# Changes to a minibinder against a CarD-like protein

The target was a bacterial CarD-like/TRCF RNAP-interacting domain-containing protein.

Target sequence: MILTVGTKVNYPCQGPCVIGPVVKKVVEGKPTRFYHLVVLDGGGGELFVPVDKAEALGIRRLLKRSEIPKLLDQLKKAARTAGAATAKNWKQRTVDNLRLFTSGSASDLAKVVESLTDLSETKALSPSEKWTLERARKLLVCEISEVMGKTKSAVAEQLDNALKAREKRNEEAGTRSGSDSQPNQGVMRRA

Starting binder sequence: SEELIREFLKKLSPDKQEVFKEFLEFLEEDPDIEFLSLFLQFFVSALNEKEQEAFREFFEKLIAENPDDEKVKAFEKEFEKVMERVFRVFPKDQ

Here is the predicted structure of the unmutated complex.
């Protein structure tokens, strides 16, 4: 994979970056070439990645504009009957979410947002779960913003609206399933 | 090594302190290598330069206090792999 200056890429866990000039340095006696990356999260962070390791580290070009509607549609869908995530102990749930978070896939990141948002509607998130959710949301907002040329604020609103639609569809699925029984009034037990 | 942990935590923002404390609770349950690797990738990617340096210093001291502890060795090994993925230091002058 060859990346030119100005190319926008995603670096797993860091989010969208822009490629700067290649830098040559001697590391442990070996001449090594580095991509200079500037993180596009507003913090201005800089990364230096060996050119030969970029692909192995999971660096990818940003999504195409045509892929963004599919990603947003994924977020709107009602939860599948994957009670495994809610039936798992804290350890297994954490591993699964971290695996998704670190994969570099935008769809996997969306799954983290879906899973933790759904969980937050029934229980208080742990500090790491809260932090993971916020970071996953920010990474998605950042990439969609860069791809679509919209402000991060506008994209965040799109994500929030998608998740609200998801919540309503989850309730409708539970209402249809629970039409033979009384709804649980305990939905306000949060915090 | 509780003193070392407390010293490292003081160098982190409050949010990161709470996250690291949860990680320590997980370690008490005999962590597998995959979890260790994933958590370090997740956690280190959010650290600034000063926090990364503090984390490295923490490990250096922890190893010095526990030279033959296999959990400590595994933890350091995974940390070094993660640091190879994140190069926040400016390239050295030639």
């Amino acid at each position: 994979m060859i990346l030119t200056v100005g190319t926008k890429v995603n670096y797993p866990c860091q989010g969208p970056c822009v490629i700067g000039p290649v830098v040559k340095k001697v590391v442990e006696g070996k001449p090594t070439r580095f991509y200079h990356l500037v993180v596009l999260d507003g913090g201005g962070g800089e990364l230096f990645v060996p050119v030969d390791k970029a692909e192995a580290l999971g660096i990818r070009r940003l999504l195409k504009r045509s892929e963004i509607p599919k990603l947003l549609d994924q977020l709107k869908k009602a939860a599948r009957t994957a009670g495994a995530a809610t039936a798992k102990n804290w350890k297994q749930r954490t591993v699964d979410n971290l695996r998704l978070f670190t994969s570099g896939s935008a769809s996997d990141l969306a799954k983290v947002v879906e899973s933790l948002t759904d969980l937050s509607e029934t229980k208080a998130l742990s500090p790491s779960e809260k932090w993971t959710l916020e970071r996953a949301r920010k990474l998605l907002v950042c990439e969609i913003s860069e791809v679509m040329g919209k402000t991060k604020s506008a994209v965040a609103e799109q994500l929030d609206n998608a998740l609200k639609a998801r919540e309503k569809r989850n309730e409708e699925a539970g209402t249809r399933s629970g039409s033979d029984s009384q709804p649980n009034q305990g939905v306000m037990r949060r915090a | 090594s509780e003193e070392l942990i407390r010293e490292f935590l003081k160098k982190l923002s409050p949010d990161k302190q709470e996250v690291f404390k949860e990680f320590l609770e997980f370690l008490e349950e005999d962590p597998d290598i995959e979890f260790l690797s994933l958590f370090l990738q997740f956690f280190v990617s959010a650290l600034n330069e000063k926090e990364q340096e503090a984390f490295r210093e923490f490990f250096e001291k922890l190893i010095a206090e526990n030279p033959d502890d296999e959990k400590v060795k595994a933890f350091e090994k995974e940390f070094e792999k993660v640091m190879e993925r994140v190069f926040r230091v400016f390239p050295k002058d030639q």

All structures and outcomes here are model predictions, so experiments might show different effects on binding.

## V19->Q and E22->F

The first candidate combined V19->Q and E22->F in binder helix 2, and predicted affinity held steady. Q19 kept the valine's packing against target S128 and W131 and added a hydrogen bond to S128. F22 gave up the glutamate's hydrogen bonds to target S126 and S128, lying instead against W90, T94 and S128. Gains and losses may have cancelled. The starting design remained the parent, the sequence on which further changes were made.

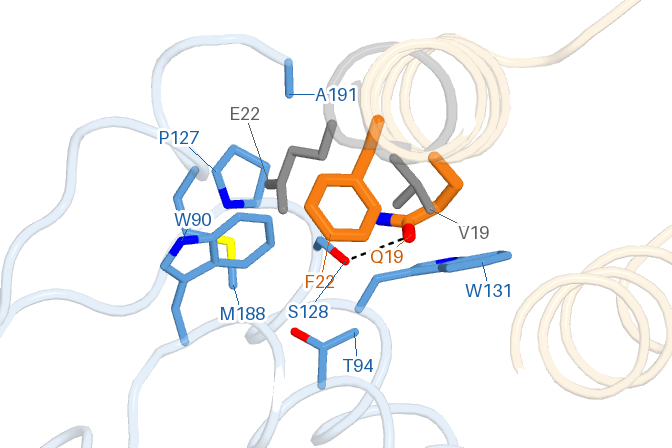
V19->Q and E22->F near target W90, T94, S128 and W131, with old side chains gray, new ones orange and target residues blue. Here and below, any dashes link polar atoms that lie close in one sampled model; the description keeps to bonds found in a majority of the models.

## A46->I and E84->A

A46->I in helix 3 and E84->A in helix 5 had a neutral predicted effect and were not kept. The larger isoleucine reached target R135 as well as W131, but binder F42 lost its contacts with R135, suggesting an exchange with no net gain. E84 had only grazed target K53, so shortening it removed little.

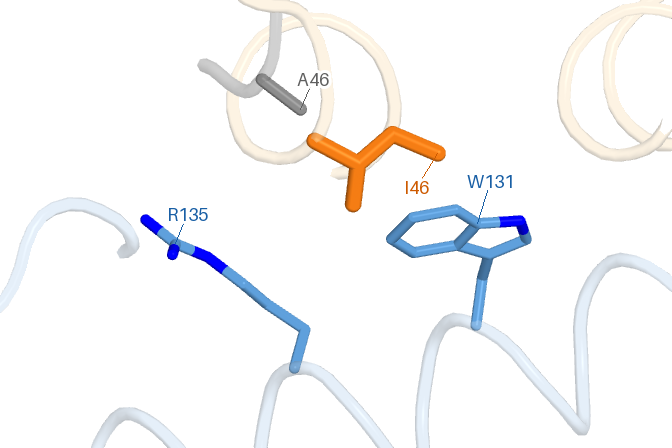
A46->I beside target W131 and R135.

## F26->W and F90->M

With F26->W in helix 2 and F90->M in the C-terminal loop, predicted binding was about the same. The broader tryptophan ring extended the packing at target W90 and K91 to T94 and V95. M90, however, lost the phenylalanine's contact with target F48, which may have offset the added surface. The parent stayed.

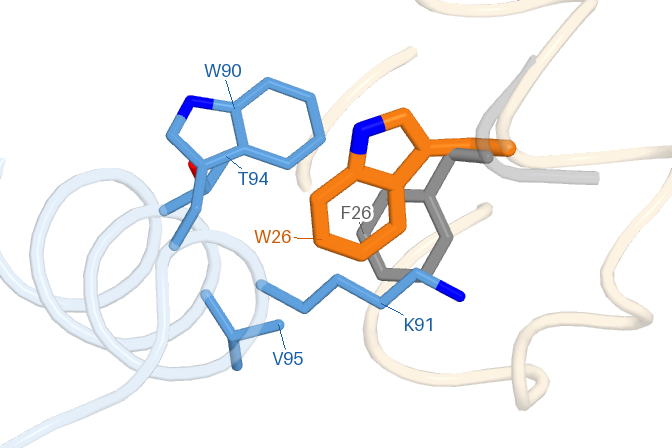
F26->W beside target W90, K91, T94 and V95.

## E18->P and A46->E

Predicted affinity fell when E18->P was paired with A46->E, and the candidate was dropped. P18 still touched target P127. E46 kept the packing on target W131 and added a salt bridge to R135, while binder F42 lost R135 and binder Q41 lost T102. Proline lacks the backbone NH that helices use for hydrogen bonding, so it may have disturbed helix 2, although the pair did not isolate that effect.

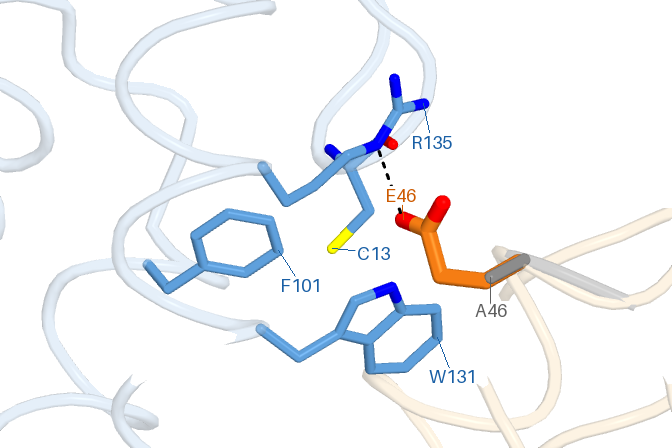
A46->E near target C13, F101, W131 and R135.

## F42->M and F87->I

F42->M in helix 3 and F87->I in the C-terminal loop left predicted affinity level, and neither was retained. Flexible, nonpolar methionine preserved the packing against target L98, F101, W131 and T132, suggesting that this site did not require a ring. I87 lost the packing on target F48 and P50 and the backbone hydrogen bond to F48, with little apparent cost.

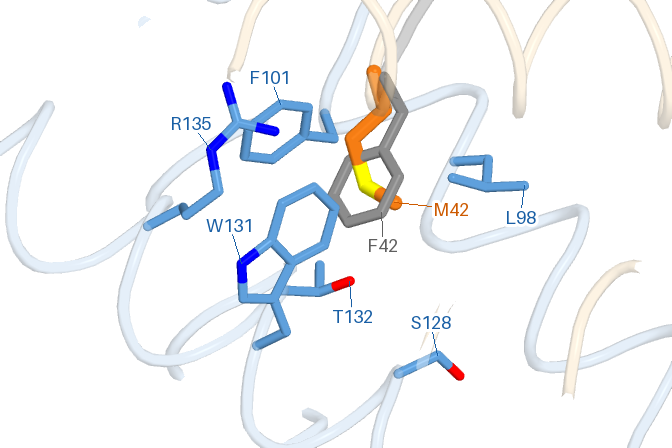
F42->M among target L98, F101, W131, T132 and R135.

## S45->A and A46->E

The neighboring changes S45->A and A46->E were computed to be neutral and were set aside. Binder S45 had hydrogen-bonded to target Q14 and R135, whereas alanine simply packed against C13. E46 again formed a salt bridge with target R135, perhaps replacing the serine's bond. Its tolerance here made proline the likelier cause of the earlier decline.

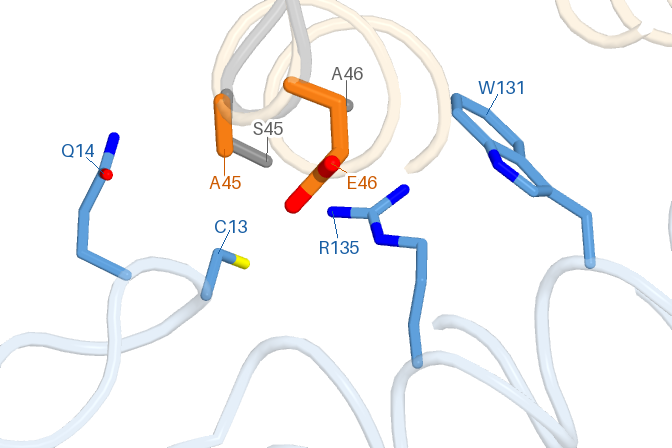
S45->A and A46->E near target C13, Q14, W131 and R135.

## E22->D and V86->I

Combining E22->D with V86->I in helix 5 made no appreciable difference to predicted binding. The shorter aspartate kept a hydrogen bond to target S128 but no longer reached W90, S126 or P127, so the glutamate's full reach seemed dispensable. I86, like valine, only brushed target Y11, Q14 and L47. The parent was unchanged.

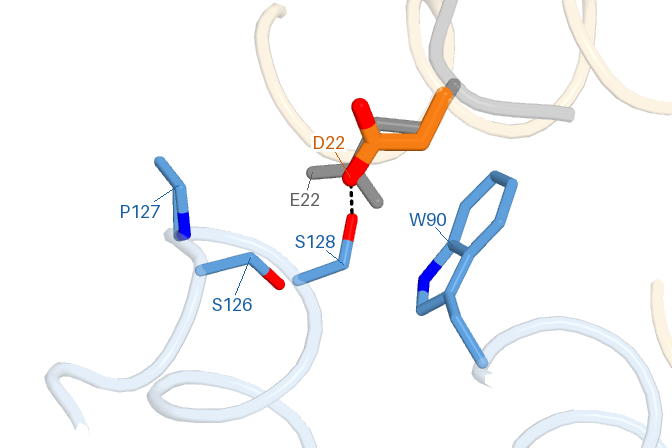
E22->D near target W90, S126, P127 and S128.

## A46->Q and P91->Y

The candidate carrying A46->Q and P91->Y was a poorer predicted binder and was discarded. Q46 hydrogen-bonded to target R135 and the C13 backbone, but binder F42 and S45 lost their own bonds to R135. In the C-terminal loop, Y91 made only glancing contact with target F48, where proline had made no steady contact. Competition for R135 or a more flexible loop could have contributed, but bulk at 46 alone was an unlikely cause, since isoleucine and glutamate had been tolerated.

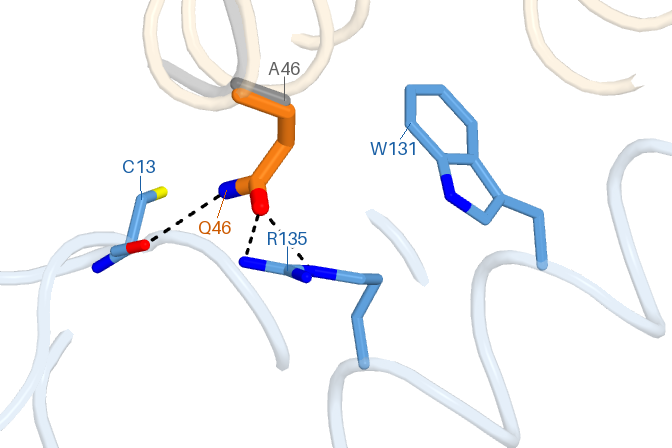
A46->Q beside target C13, W131 and R135.

## E18->Y and K92->N

Predicted affinity neither rose nor fell appreciably with E18->Y and K92->N. Tyrosine rested against target P127 just as glutamate had, so the ring found no additional partner. Binder position 92, near the C terminus, had no steady target contact with either side chain. Neither change was carried forward.

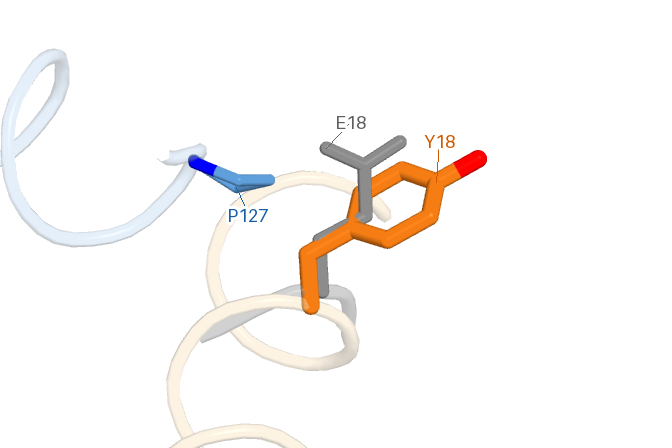
E18->Y beside target P127.

## F26->R and F35->Y

F26->R in helix 2 and F35->Y in helix 3 were predicted to strengthen binding, and this candidate became the parent. R26 stayed against target W90 but left K91, which now formed salt bridges with binder loop residues D30 and D32. Y35 kept the phenylalanine's packing on target V95 and L98 and extended it to W90 and T94.

Broader aromatic packing and better access of the acidic loop to the target lysine were both plausible explanations. Because the changes came together, neither could take the credit alone.

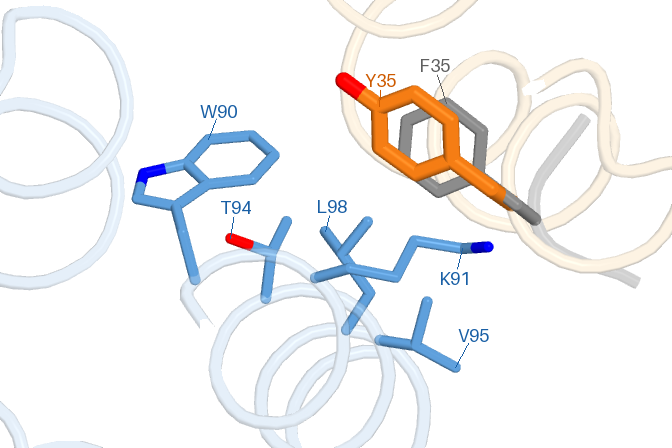
F35->Y against target W90, K91, T94, V95 and L98.

## K16->V and V89->T

On the new parent, K16->V in helix 2 and V89->T in the C-terminal loop had a neutral predicted effect. Valine packed against target W131 as lysine had, suggesting that this contact needed hydrocarbon surface more than charge. T89, similar in shape to the valine it replaced, only skimmed target E46 and F48. The pair was not adopted.

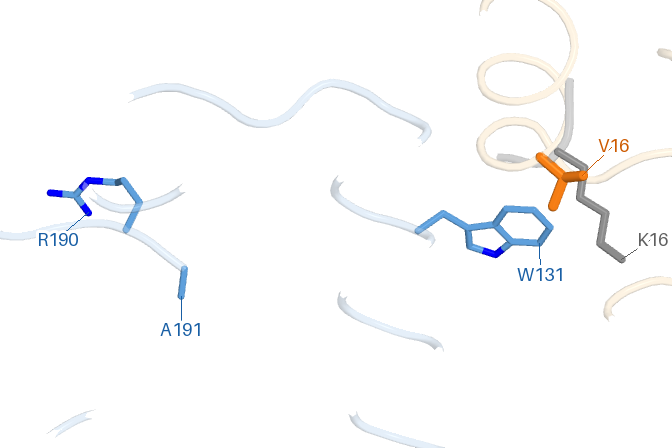
K16->V near target W131, R190 and A191.

## D32->E and Q41->H

The candidate with D32->E and Q41->H was a comparable predicted binder, so the parent stayed. Lengthening the loop's acidic side chain preserved its charge but lost its salt bridge to target K91. In helix 3, H41 kept the contact with target T102 and added C13. Either that packing compensated, or the D32 bridge mattered little individually.

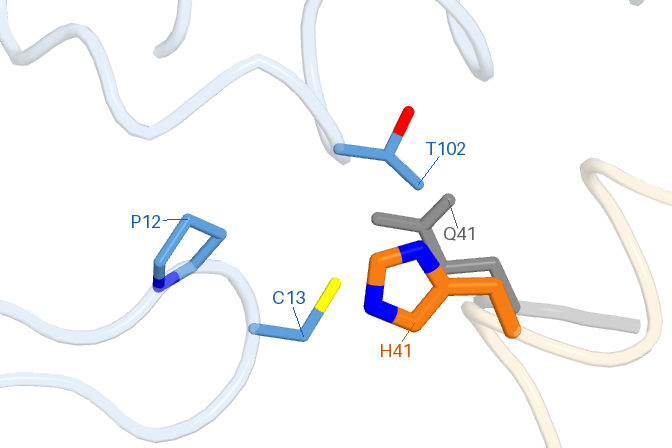
Q41->H near target P12, C13 and T102.

## F42->Q and V86->H

Predicted affinity rose with F42->Q and V86->H, and both passed into the next parent. Q42 retained packing against target L98, F101, W131 and T132, and its amide hydrogen-bonded to T132, although its contacts with R135 disappeared. V86 had scarcely reached target Y11, whereas H86 packed against Y11 and C13 and hydrogen-bonded to Q14 through both side chain and backbone. Binder S45 also gained a bond to the target C13 backbone.

Both new side chains offered packing together with hydrogen bonding, which may have suited these partly polar sites. Their separate contributions remained unknown.

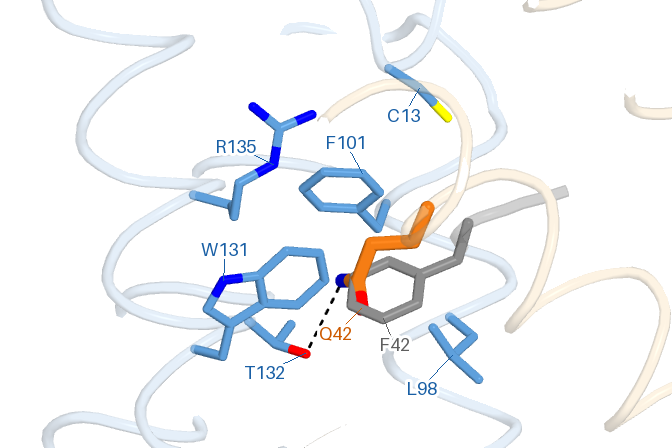
F42->Q among target L98, F101, W131, T132 and R135.

## E22->D and F87->M

E22->D, this time with F87->M, was again computed to be neutral and was not kept. Aspartate retained a hydrogen bond to target S128 and lost the one to S126, as before. In this parent, binder F87 lay only loosely against target E46 and L47, so methionine had little packing to disrupt.

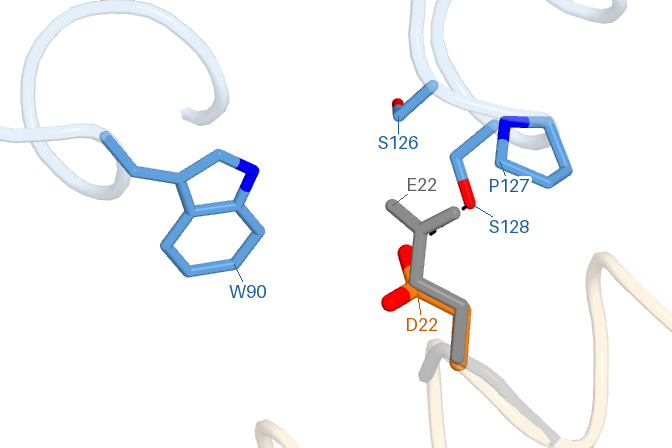
E22->D near target W90, S126, P127 and S128.

## V19->I and R85->F

V19->I in helix 2 and R85->F in helix 5 left predicted binding much as it was. I19 extended its packing from target W131 to P127 and S128. F85 kept the backbone bond to target Y11 and the contact with L57, adding V49 and K53. Meanwhile, binder S45 lost its bonds to target C13 and R135 while gaining one to Q14, possibly offsetting the extra packing. The parent was retained.

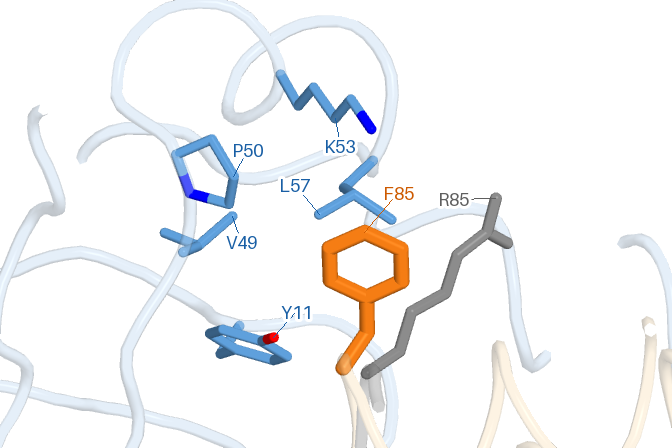
R85->F near target Y11, V49, K53 and L57.

## Y35->M and Q42->L

The predicted effect of Y35->M with Q42->L, both in helix 3, was neutral. M35 touched target W90 and V95 but gave up T94 and L98. L42 could not form the glutamine's hydrogen bond to target T132, yet it kept the surrounding packing and regained R135. The earlier gains therefore did not seem to depend strictly on tyrosine or glutamine, though both stayed in the parent.

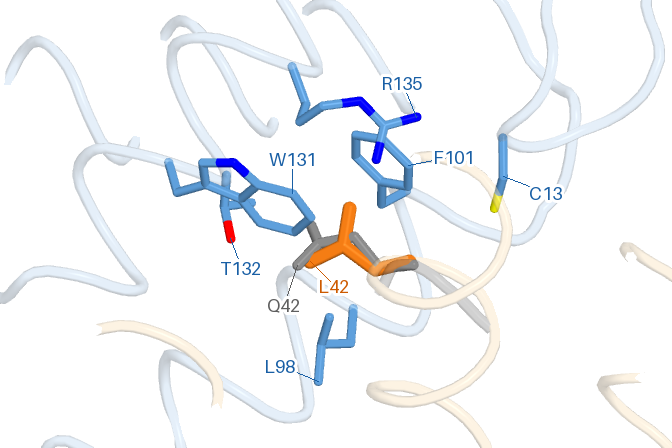
Q42->L among target L98, F101, W131, T132 and R135.

## L38->Q and F90->Q

L38->Q in helix 3 and F90->Q in the C-terminal loop were computed to be unfavorable and were rejected. Q38 still lay against target L98 and R99 but exchanged packing on T102 for a hydrogen bond. Q90 lost the phenylalanine's contact with target G44 and G45, and binder S45 and H86 also lost contacts around target Y11, C13 and Q14.

Burying a polar amide where leucine had been may have been costly. Loss of contact at 90 had been tolerated with methionine, though in a different parent, so suspicion leaned toward position 38 without settling there.

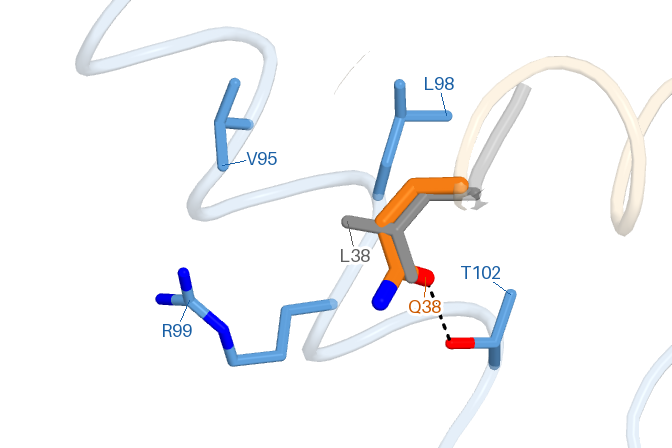
L38->Q beside target V95, L98, R99 and T102.

## R26->Q and R88->M

Predicted affinity was essentially unchanged by R26->Q and R88->M, which were not adopted. Q26 packed against target W90 as arginine had, suggesting that positive charge was unnecessary there. In the C-terminal loop, R88 had formed a salt bridge with target D41, hydrogen-bonded to Q14 and the G44 backbone, and packed against V39, G45 and L47. Methionine kept only L47. The contacts did not explain why so much could be lost at so little predicted cost.

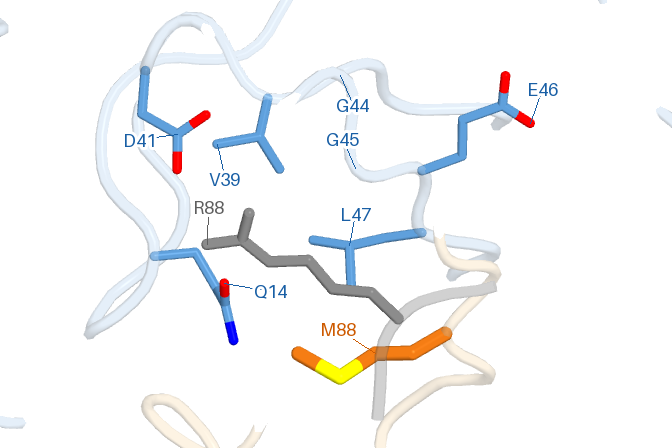
R88->M near target Q14, V39, D41, G44, G45 and L47.

## The resulting design and what the target favored

The best design carried F26->R, F35->Y, F42->Q and V86->H. It was a better predicted binder than the starting design, and its interface was modelled with confidence.

Final binder sequence: SEELIREFLKKLSPDKQEVFKEFLERLEEDPDIEYLSLFLQQFVSALNEKEQEAFREFFEKLIAENPDDEKVKAFEKEFEKVMERHFRVFPKDQ

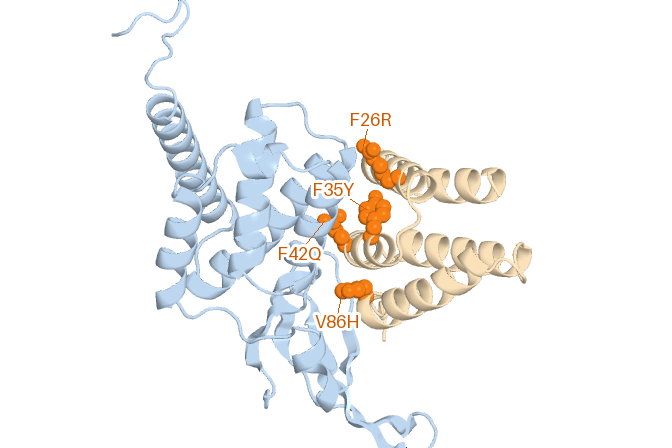
The whole final complex, with the target pale blue, the binder pale orange and side chains that differ from the start shown as orange spheres.

The predictions favored a binder whose helix 3 covered the target surface from T94 to T102 and reached W131 and T132. Binder position 35 suited a large side chain, with tyrosine or methionine workable, and position 38 appeared best left as leucine. Position 42 needed enough bulk to meet target L98, F101 and W131, which glutamine, leucine, methionine and phenylalanine all supplied. Binder positions 16, 19, 43 and 46 provided further nonpolar surface around target W131.

Around that core, the favored design placed acidic D30 and D32 beside target K91, E34 beside target R99, and E22 beside target S126 and S128. Binder R26 touched target W90, where glutamine also served. Binder S45 and H86 brought packing and hydrogen bonding to the target's Y11, C13 and Q14 region, while the C-terminal loop tolerated several substitutions.

The predictions argued against proline at binder position 18, glutamines at 38 and 90 together, and Q46 combined with Y91, although each warning came from paired changes. Simply enlarging a side chain to touch more of the target brought no reliable gain in predicted affinity.